# Mutating a minibinder against a bacterial cofactor biosynthesis protein

The target was a bacterial dinitrogenase iron-molybdenum cofactor biosynthesis domain-containing protein.

Target sequence: MKIAVPVWEGKVSPVFDTATRLLVVQMEGRREKERFTTPLHEEEPSRRCLYLKNIGVDTLICGAISRPFFEMLSAFGMEVIAWITGPQEKVIDAWMNGCLLREEFLMPGCSHDSLYGEG

Starting binder: MDWEERLGEAETMEEFFRIMAEFLEEGPFESMSELLRILERGFRRFAERHPEEAEPYAEEYLRAFRRQ

Predicted starting complex, target first:
């Protein structure tokens, strides 16, 4: 299983749409097996999302994200956990421990309900 | 709509992020440079009017918005 985090200077990038680097972590269960970073050069929306699909990303943990990107990644079968802020290592650790959705990692004023729809 | 102005008129960081979310409903954007410029200018205007609200985020977010 692979999780991905757009990163900037050791932190989750504030906006997925414009992020230029992606940290990819290969998981075996909830334990990290290996990781690498890769440039995120594709700006065209379908090619950008396909790049994540071709890497094999299962879960994207990111900051702000536009609706069309969110919908396209979800249509590819990725879980998208958006509106997350913080140091990349704390965010990854929180995800592994099931604590990611605590208020300290949510951007202020962002409702978890709106992140996953209101259905 | 003048998103730079709307962002700059936020009274709190929470309001700033909510306006940013509204702006991002209009994506995908054809120009990433313009997207970043709007966010940077909006944040600078917000920070000028509410420096105490902006201070915890200013270094991180301005660097990210000004990507070189």
């Amino acid at each position: 299983m692979k999780i991905a985090v757009p990163v900037w200077e050791g932190k989750v990038s504030p906006v997925f749409d414009t992020a230029t680097r992606l940290l990819v972590v290969q998981m075996e269960g909830r334990r990290e097996k290996e990781r690498f970073t890769t440039p995120l050069h594709e700006e065209e929306p379908s090619r950008r999302c396909l790049y994540l699909k071709n890497i094999g990303v299962d879960t994207l943990i990111c900051g702000a994200i536009s609706r069309p990107f969110f919908e396209m990644l979800s249509a590819f079968g990725m879980e998208v956990i958006a509106w997350i802020t913080g140091p990349q290592e704390k965010v990854i650790d929180a995800w592994m421990n099931g604590c990611l959705l605590r208020e300290e990692f949510l951007m202020p004023g962002c409702s978890h309900d709106s992140l996953y729809g209101e259905g | 709509m003048d998103w730079e102005e709307r962002l700059g008129e936020a009274e709190t960081m929470e309001e700033f992020f909510r306006i940013m979310a509204e702006f991002l409903e209009e994506g995908p954007f054809e120009s990433m440079s313009e997207l970043l410029r709007i966010l940077e200018r909006g944040f600078r205007r917000f920070a000028e009017r509410h420096p105490e609200e902006a201070e915890p985020y200013a270094e991180e977010y301005l660097r990210a918005f000004r990507r070189q």

All structures and binding effects described here came from calculation rather than experiment.

## 1. P to M at position 28

Mutating P to M at position 28 left predicted affinity about the same, so the starting binder remained the reference. The loop proline had rested against target P68, whereas methionine found no lasting partner, suggesting that this contact was dispensable.

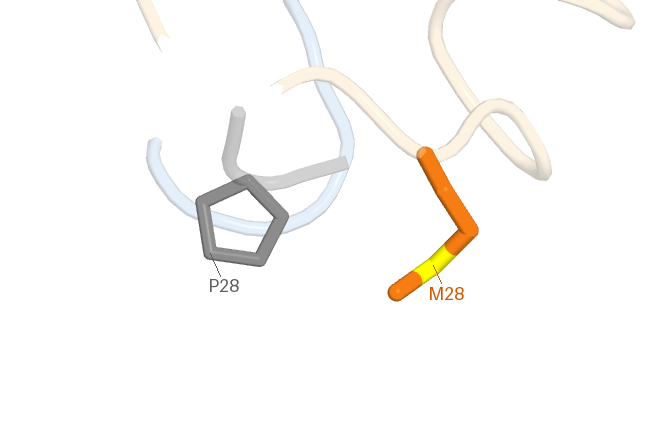
P to M at position 28, with the old binder overlaid on the new pose, the old side chain gray and the new one orange; target residues, blue in other close-ups, are too distant to appear. The close-ups each come from a single predicted structure, whose polar contacts are dashed; the discussion ignores those that don't recur across predictions.

## 2. E to N at position 60

The calculation was indifferent to E to N at position 60, in helix 4. Glutamate had formed a salt bridge with target K11, while neutral asparagine lay against target P14, perhaps an even trade.

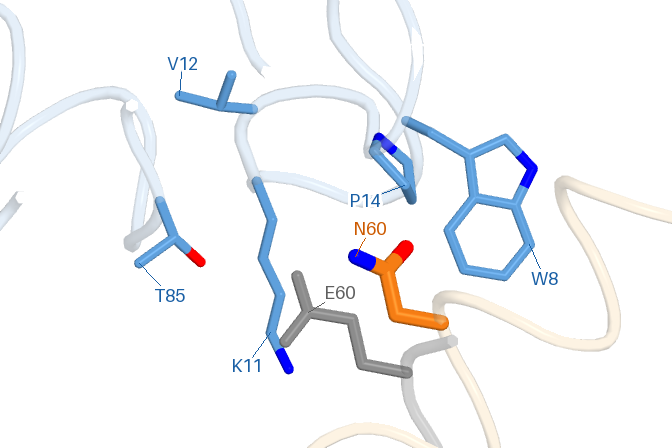
E to N at position 60, with target W8, K11 and P14.

## 3. M to Q at position 32

With M to Q at position 32, predicted binding hardly moved. This helix 3 methionine had contacted target D17 and T18. Glutamine kept T18, reached target E43 and hydrogen-bonded to the D17 backbone. The cost of removing water from its amide may have offset the new bond.

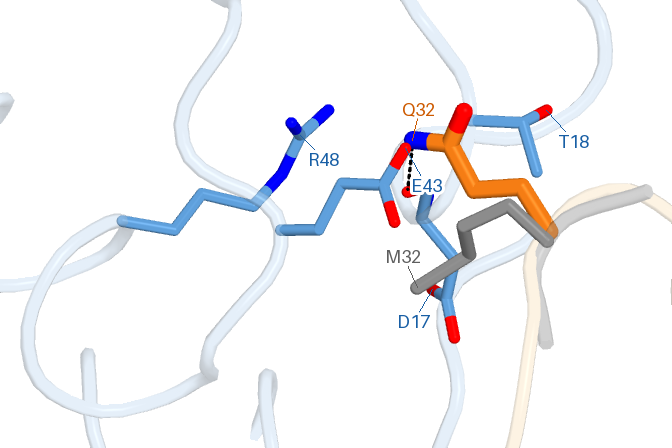
M to Q at position 32, with target D17, T18 and E43.

## 4. S to E at position 33

S to E at position 33 was neither favored nor disfavored by the calculation. Neither side chain engaged the target consistently from this spot on helix 3, which probably explained why the added charge was tolerated.

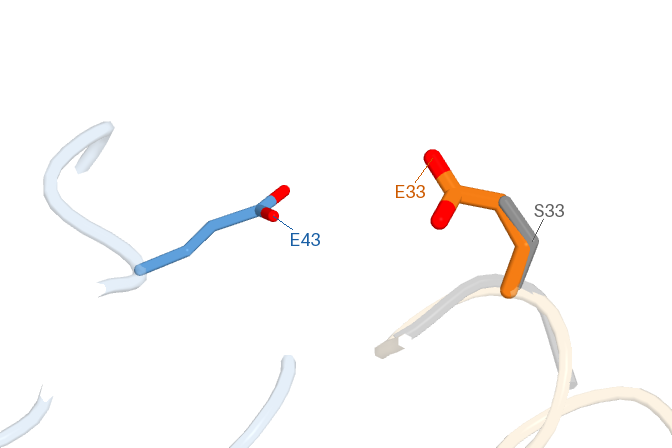
S to E at position 33, with target E43.

## 5. L to I at position 24

L to I at position 24 was predicted to destabilize the complex. From helix 2, leucine had nestled against target A64, I65, S66 and W83, with a hydrogen bond between its backbone and that of target R67. The isoleucine variant could not be placed reliably, so poor tolerance of branching next to the backbone was only a possible explanation.

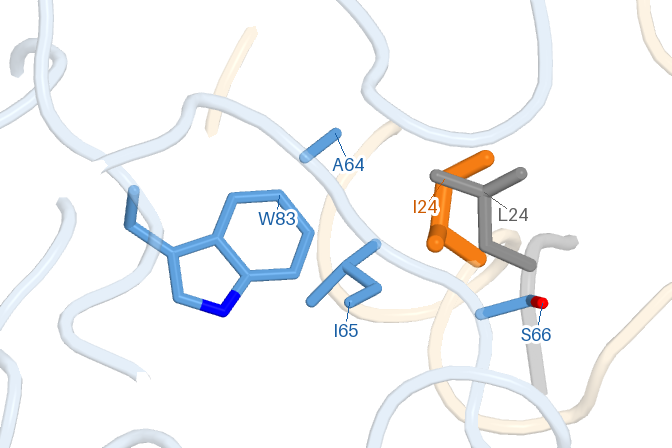
L to I at position 24, with target A64, I65, S66 and W83.

## 6. A to R at position 21

Predicted affinity rose sharply with A to R at position 21, and this variant became the reference. Both residues contacted target W83 from helix 2, but the binder shifted. Binder F29 met target P68, binder M32 left target T18 for F69, and binder E25 exchanged its salt bridge to target R67 for a backbone hydrogen bond. Arginine suits aromatic surfaces, though the gain may have come from the whole rearrangement.

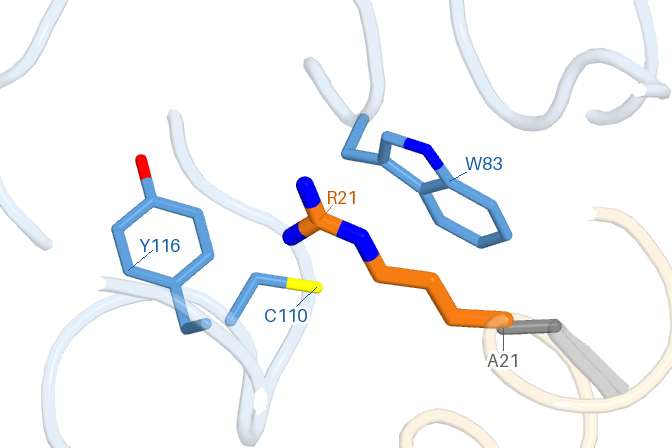
A to R at position 21, with target W83, C110 and Y116.

## 7. R to M at position 21

The variant with R to M at position 21 was predicted to bind much more weakly than the new reference. Methionine kept target W83 and added C110, S114 and L115, but binder F29 lost target P68 and binder A64 lost target V15. Extra local packing apparently could not replace arginine's charged, flat tip.

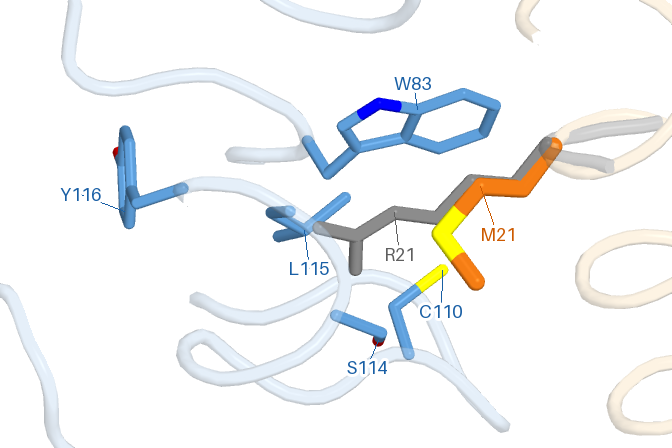
R to M at position 21, with target W83, C110, S114 and L115.

## 8. Y to F at position 61

Y to F at position 61 was disfavored by the calculation. The helix 4 tyrosine had spanned target P14 and M107, while phenylalanine touched only P14. Without the hydroxyl, the side chain seemed too short to cover both.

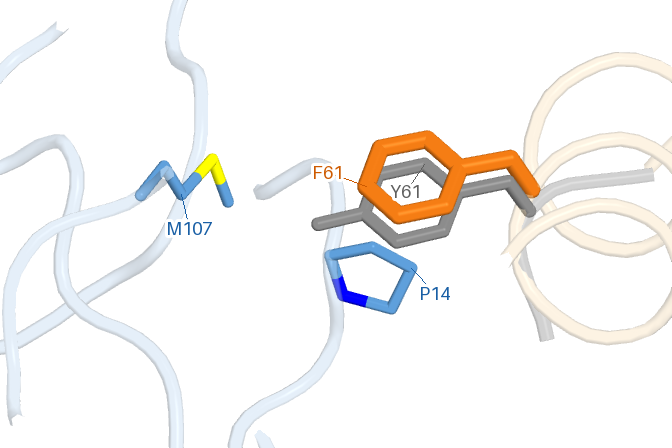
Y to F at position 61, with target P14 and M107.

## 9. R to W at position 21

R to W at position 21 was predicted to destabilize the complex severely. Arginine had lain against target W83, but tryptophan gave no dependable binding geometry to interpret. Together with the methionine result, this suggested that hydrophobic bulk was a poor substitute for arginine.

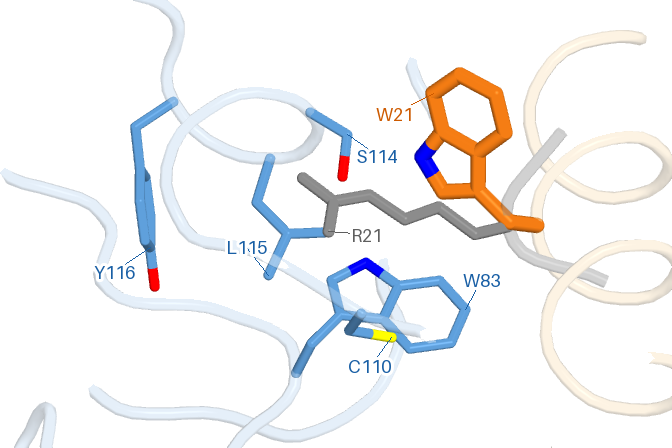
R to W at position 21, with target W83, C110 and Y116.

## 10. L to S at position 36

Predicted affinity fell with L to S at position 36, in helix 3. Leucine had pressed against target T18, which serine only grazed. A small polar residue probably left the threonine's methyl group less well covered.

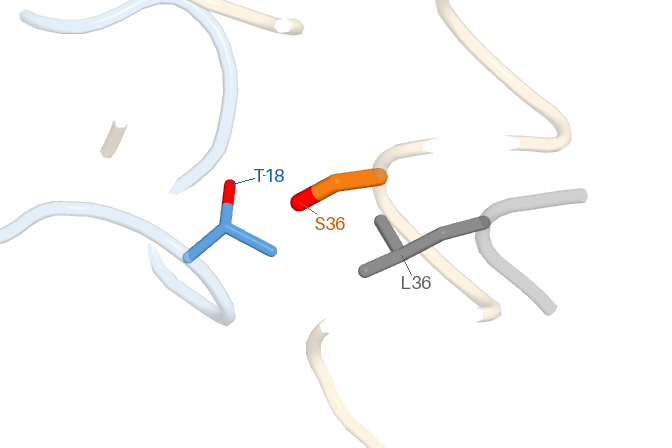
L to S at position 36, with target T18.

## 11. Y to W at position 61

Y to W at position 61 made little difference to predicted binding, and the reference kept tyrosine. Tryptophan reached target P14 and M107 and added V15, although binder F17 lost M107. This fitted the idea that spanning P14 and M107 was what mattered.

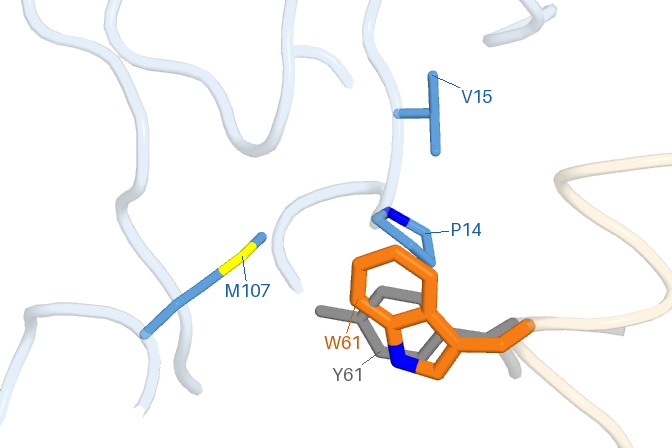
Y to W at position 61, with target P14, V15 and M107.

## 12. A to L at position 64

The calculation strongly disfavored A to L at position 64. This helix 4 alanine had tucked against target P14 and V15, its backbone hydrogen-bonded to target T18. Leucine retained only P14, and the salt bridge from binder E60 to target K11 also disappeared. The larger side chain likely held the helix away from the surface.

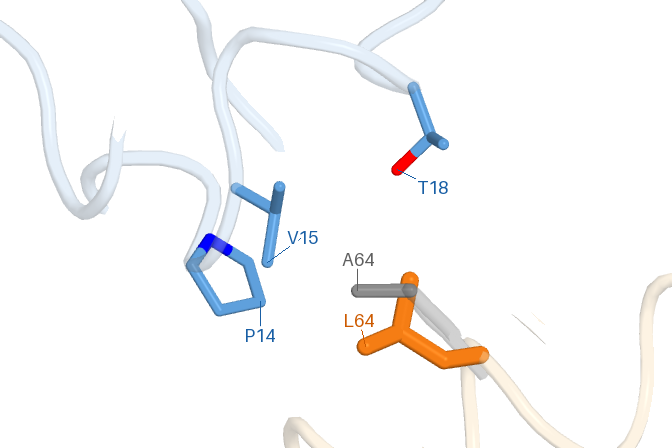
A to L at position 64, with target P14, V15 and T18.

## 13. L to M at position 24

L to M at position 24 was predicted to stabilize the complex and joined R21 in the reference. Methionine preserved the contacts with target I65, S66 and W83 and the backbone bond to target R67. It also reached target A64, which leucine no longer did in the shifted pose. A flexible, unbranched chain seemed to fit best.

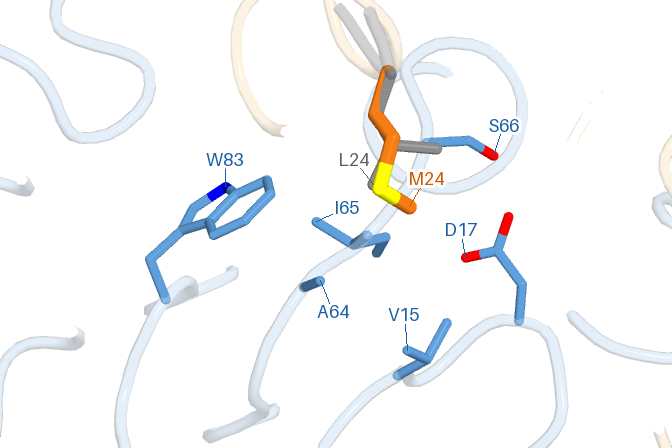
L to M at position 24, with target A64, I65, S66 and W83.

## 14. F to N at position 65

With F to N at position 65, predicted affinity fell steeply. Phenylalanine had covered target V15 from helix 4, whereas asparagine merely brushed V15 and T18. Binder M24, F29 and Y61 also lost contacts, so the ring may have helped seat the wider interface.

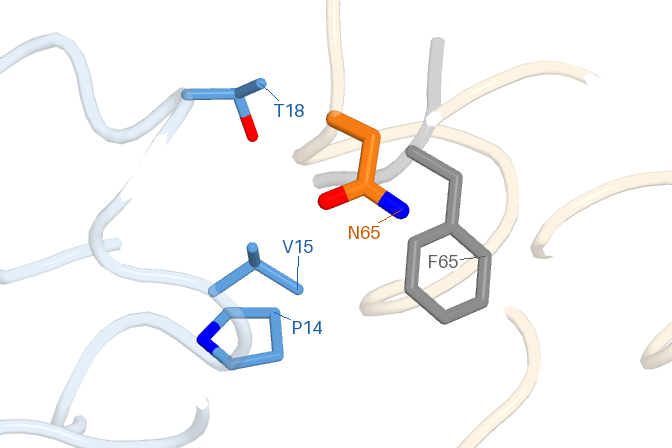
F to N at position 65, with the old binder overlaid on the new pose beside target V15 and T18.

## 15. E to D at position 25

The variant carrying E to D at position 25 was predicted to bind more weakly. In the reference, this helix 2 glutamate lay against target Y116, while aspartate only skimmed target R67. Since the charge was unchanged, lost reach was the likelier cause.

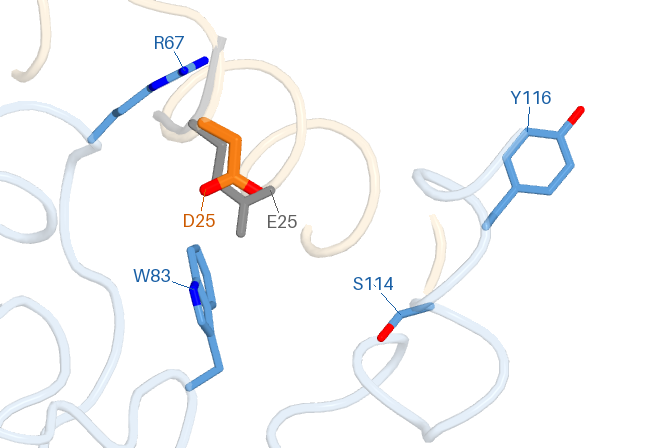
E to D at position 25, with target R67, W83 and Y116.

## 16. E to M at position 25

E to M at position 25 was favored by the calculation and carried into the reference. In place of glutamate's contact with target Y116, methionine settled among target S66, R67, F70 and W83, with a backbone hydrogen bond to R67. A long nonpolar chain plausibly suited this aromatic patch, even though binder M20 lost its packing against W83.

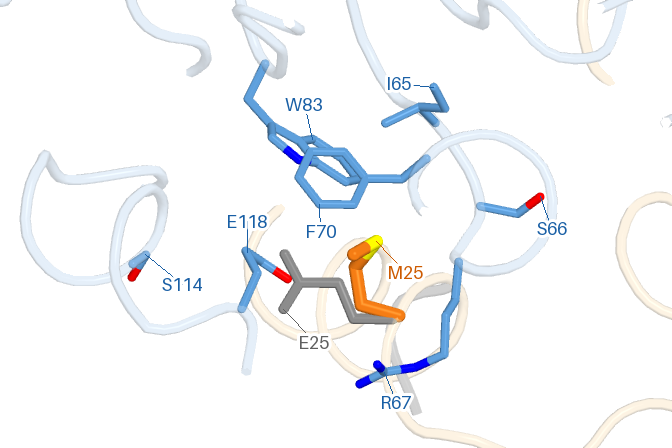
E to M at position 25, with target S66, R67, F70 and W83.

## 17. Y to I at position 61

Y to I at position 61 was predicted to destabilize the complex. Isoleucine lost target M107 and scarcely reached target P14. Like phenylalanine, it appeared unable to span the two as tyrosine had.

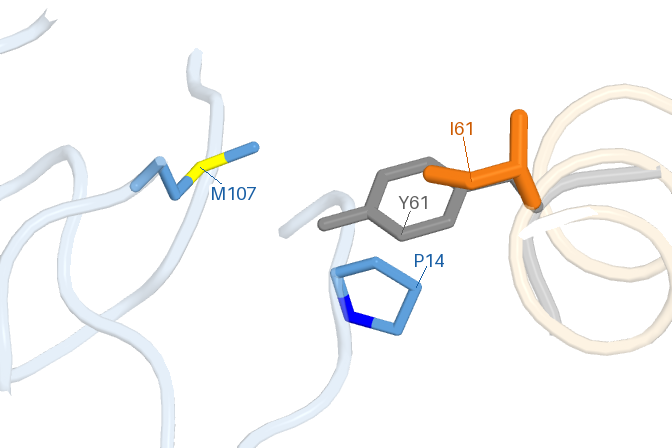
Y to I at position 61, with target P14 and M107.

## 18. M to L at position 20

Predicted affinity fell after M to L at position 20, in helix 2. Methionine had made only glancing contact with target A64, W83 and M107. Leucine packed against W83, and binder Y57 gained target P108, so the contacts did not explain the decline.

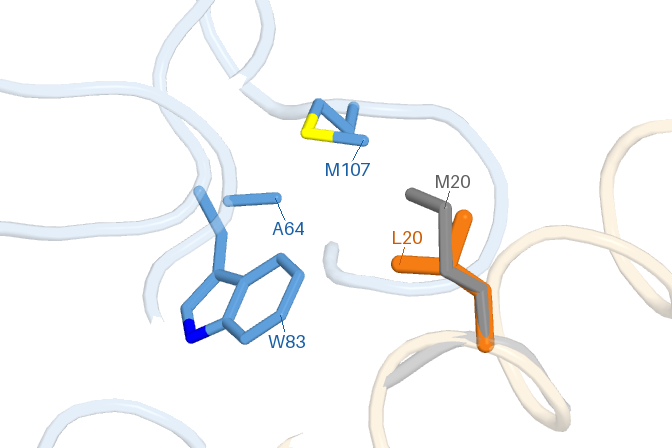
M to L at position 20, with target A64, W83 and M107.

## 19. F to S at position 65

F to S at position 65 gave a variant predicted to bind far more weakly. Serine gave up phenylalanine's contact with target V15 and found no replacement. Binder A64 also lost V15, and binder R21 and Y61 lost target C110 and M107, respectively. As with asparagine, removing the ring seemed to loosen several parts of the interface.

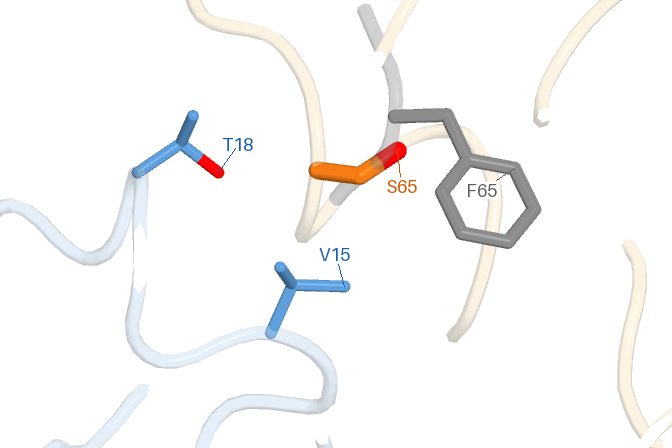
F to S at position 65, with the old binder overlaid on the new pose beside target V15 and T18.

## The resulting design and what the predictions favor

The best design was variant 16, combining A to R at position 21, L to M at position 24 and E to M at position 25. It was predicted to bind much more tightly than the starting binder.

Final binder: MDWEERLGEAETMEEFFRIMREFMMEGPFESMSELLRILERGFRRFAERHPEEAEPYAEEYLRAFRRQ

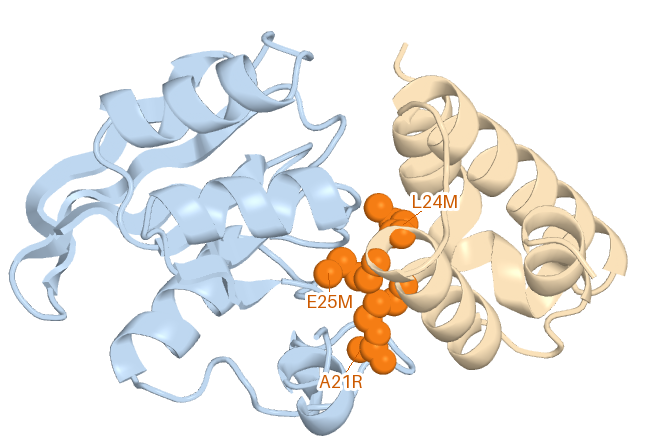
The final complex, with the target pale blue, the binder pale orange and the side chains that differ from the start as orange spheres.

On binder helix 2, the predictions favored arginine at 21 against target W83, and methionines at 24 and 25 to cover the patch around target S66, R67 and W83 while their backbones bonded to R67. Methionine was also preferred to leucine at 20. On helix 3, leucine at 36 suited target T18 better than serine did.

On binder helix 4, the calculation favored a close fit over the nonpolar target residues P14, V15 and M107: tyrosine or tryptophan at 61, a small alanine at 64 and phenylalanine at 65. Binder positions 28, 32, 33 and 60 each tolerated the one mutation tried in the starting design.

The predictions argued against methionine or tryptophan at 21, isoleucine at 24, shorter side chains at 25 or 61, added bulk at 64, and small polar residues at 36 or 65. Extra contacts alone were an unreliable guide to predicted affinity, so each mutation is best judged across the whole interface.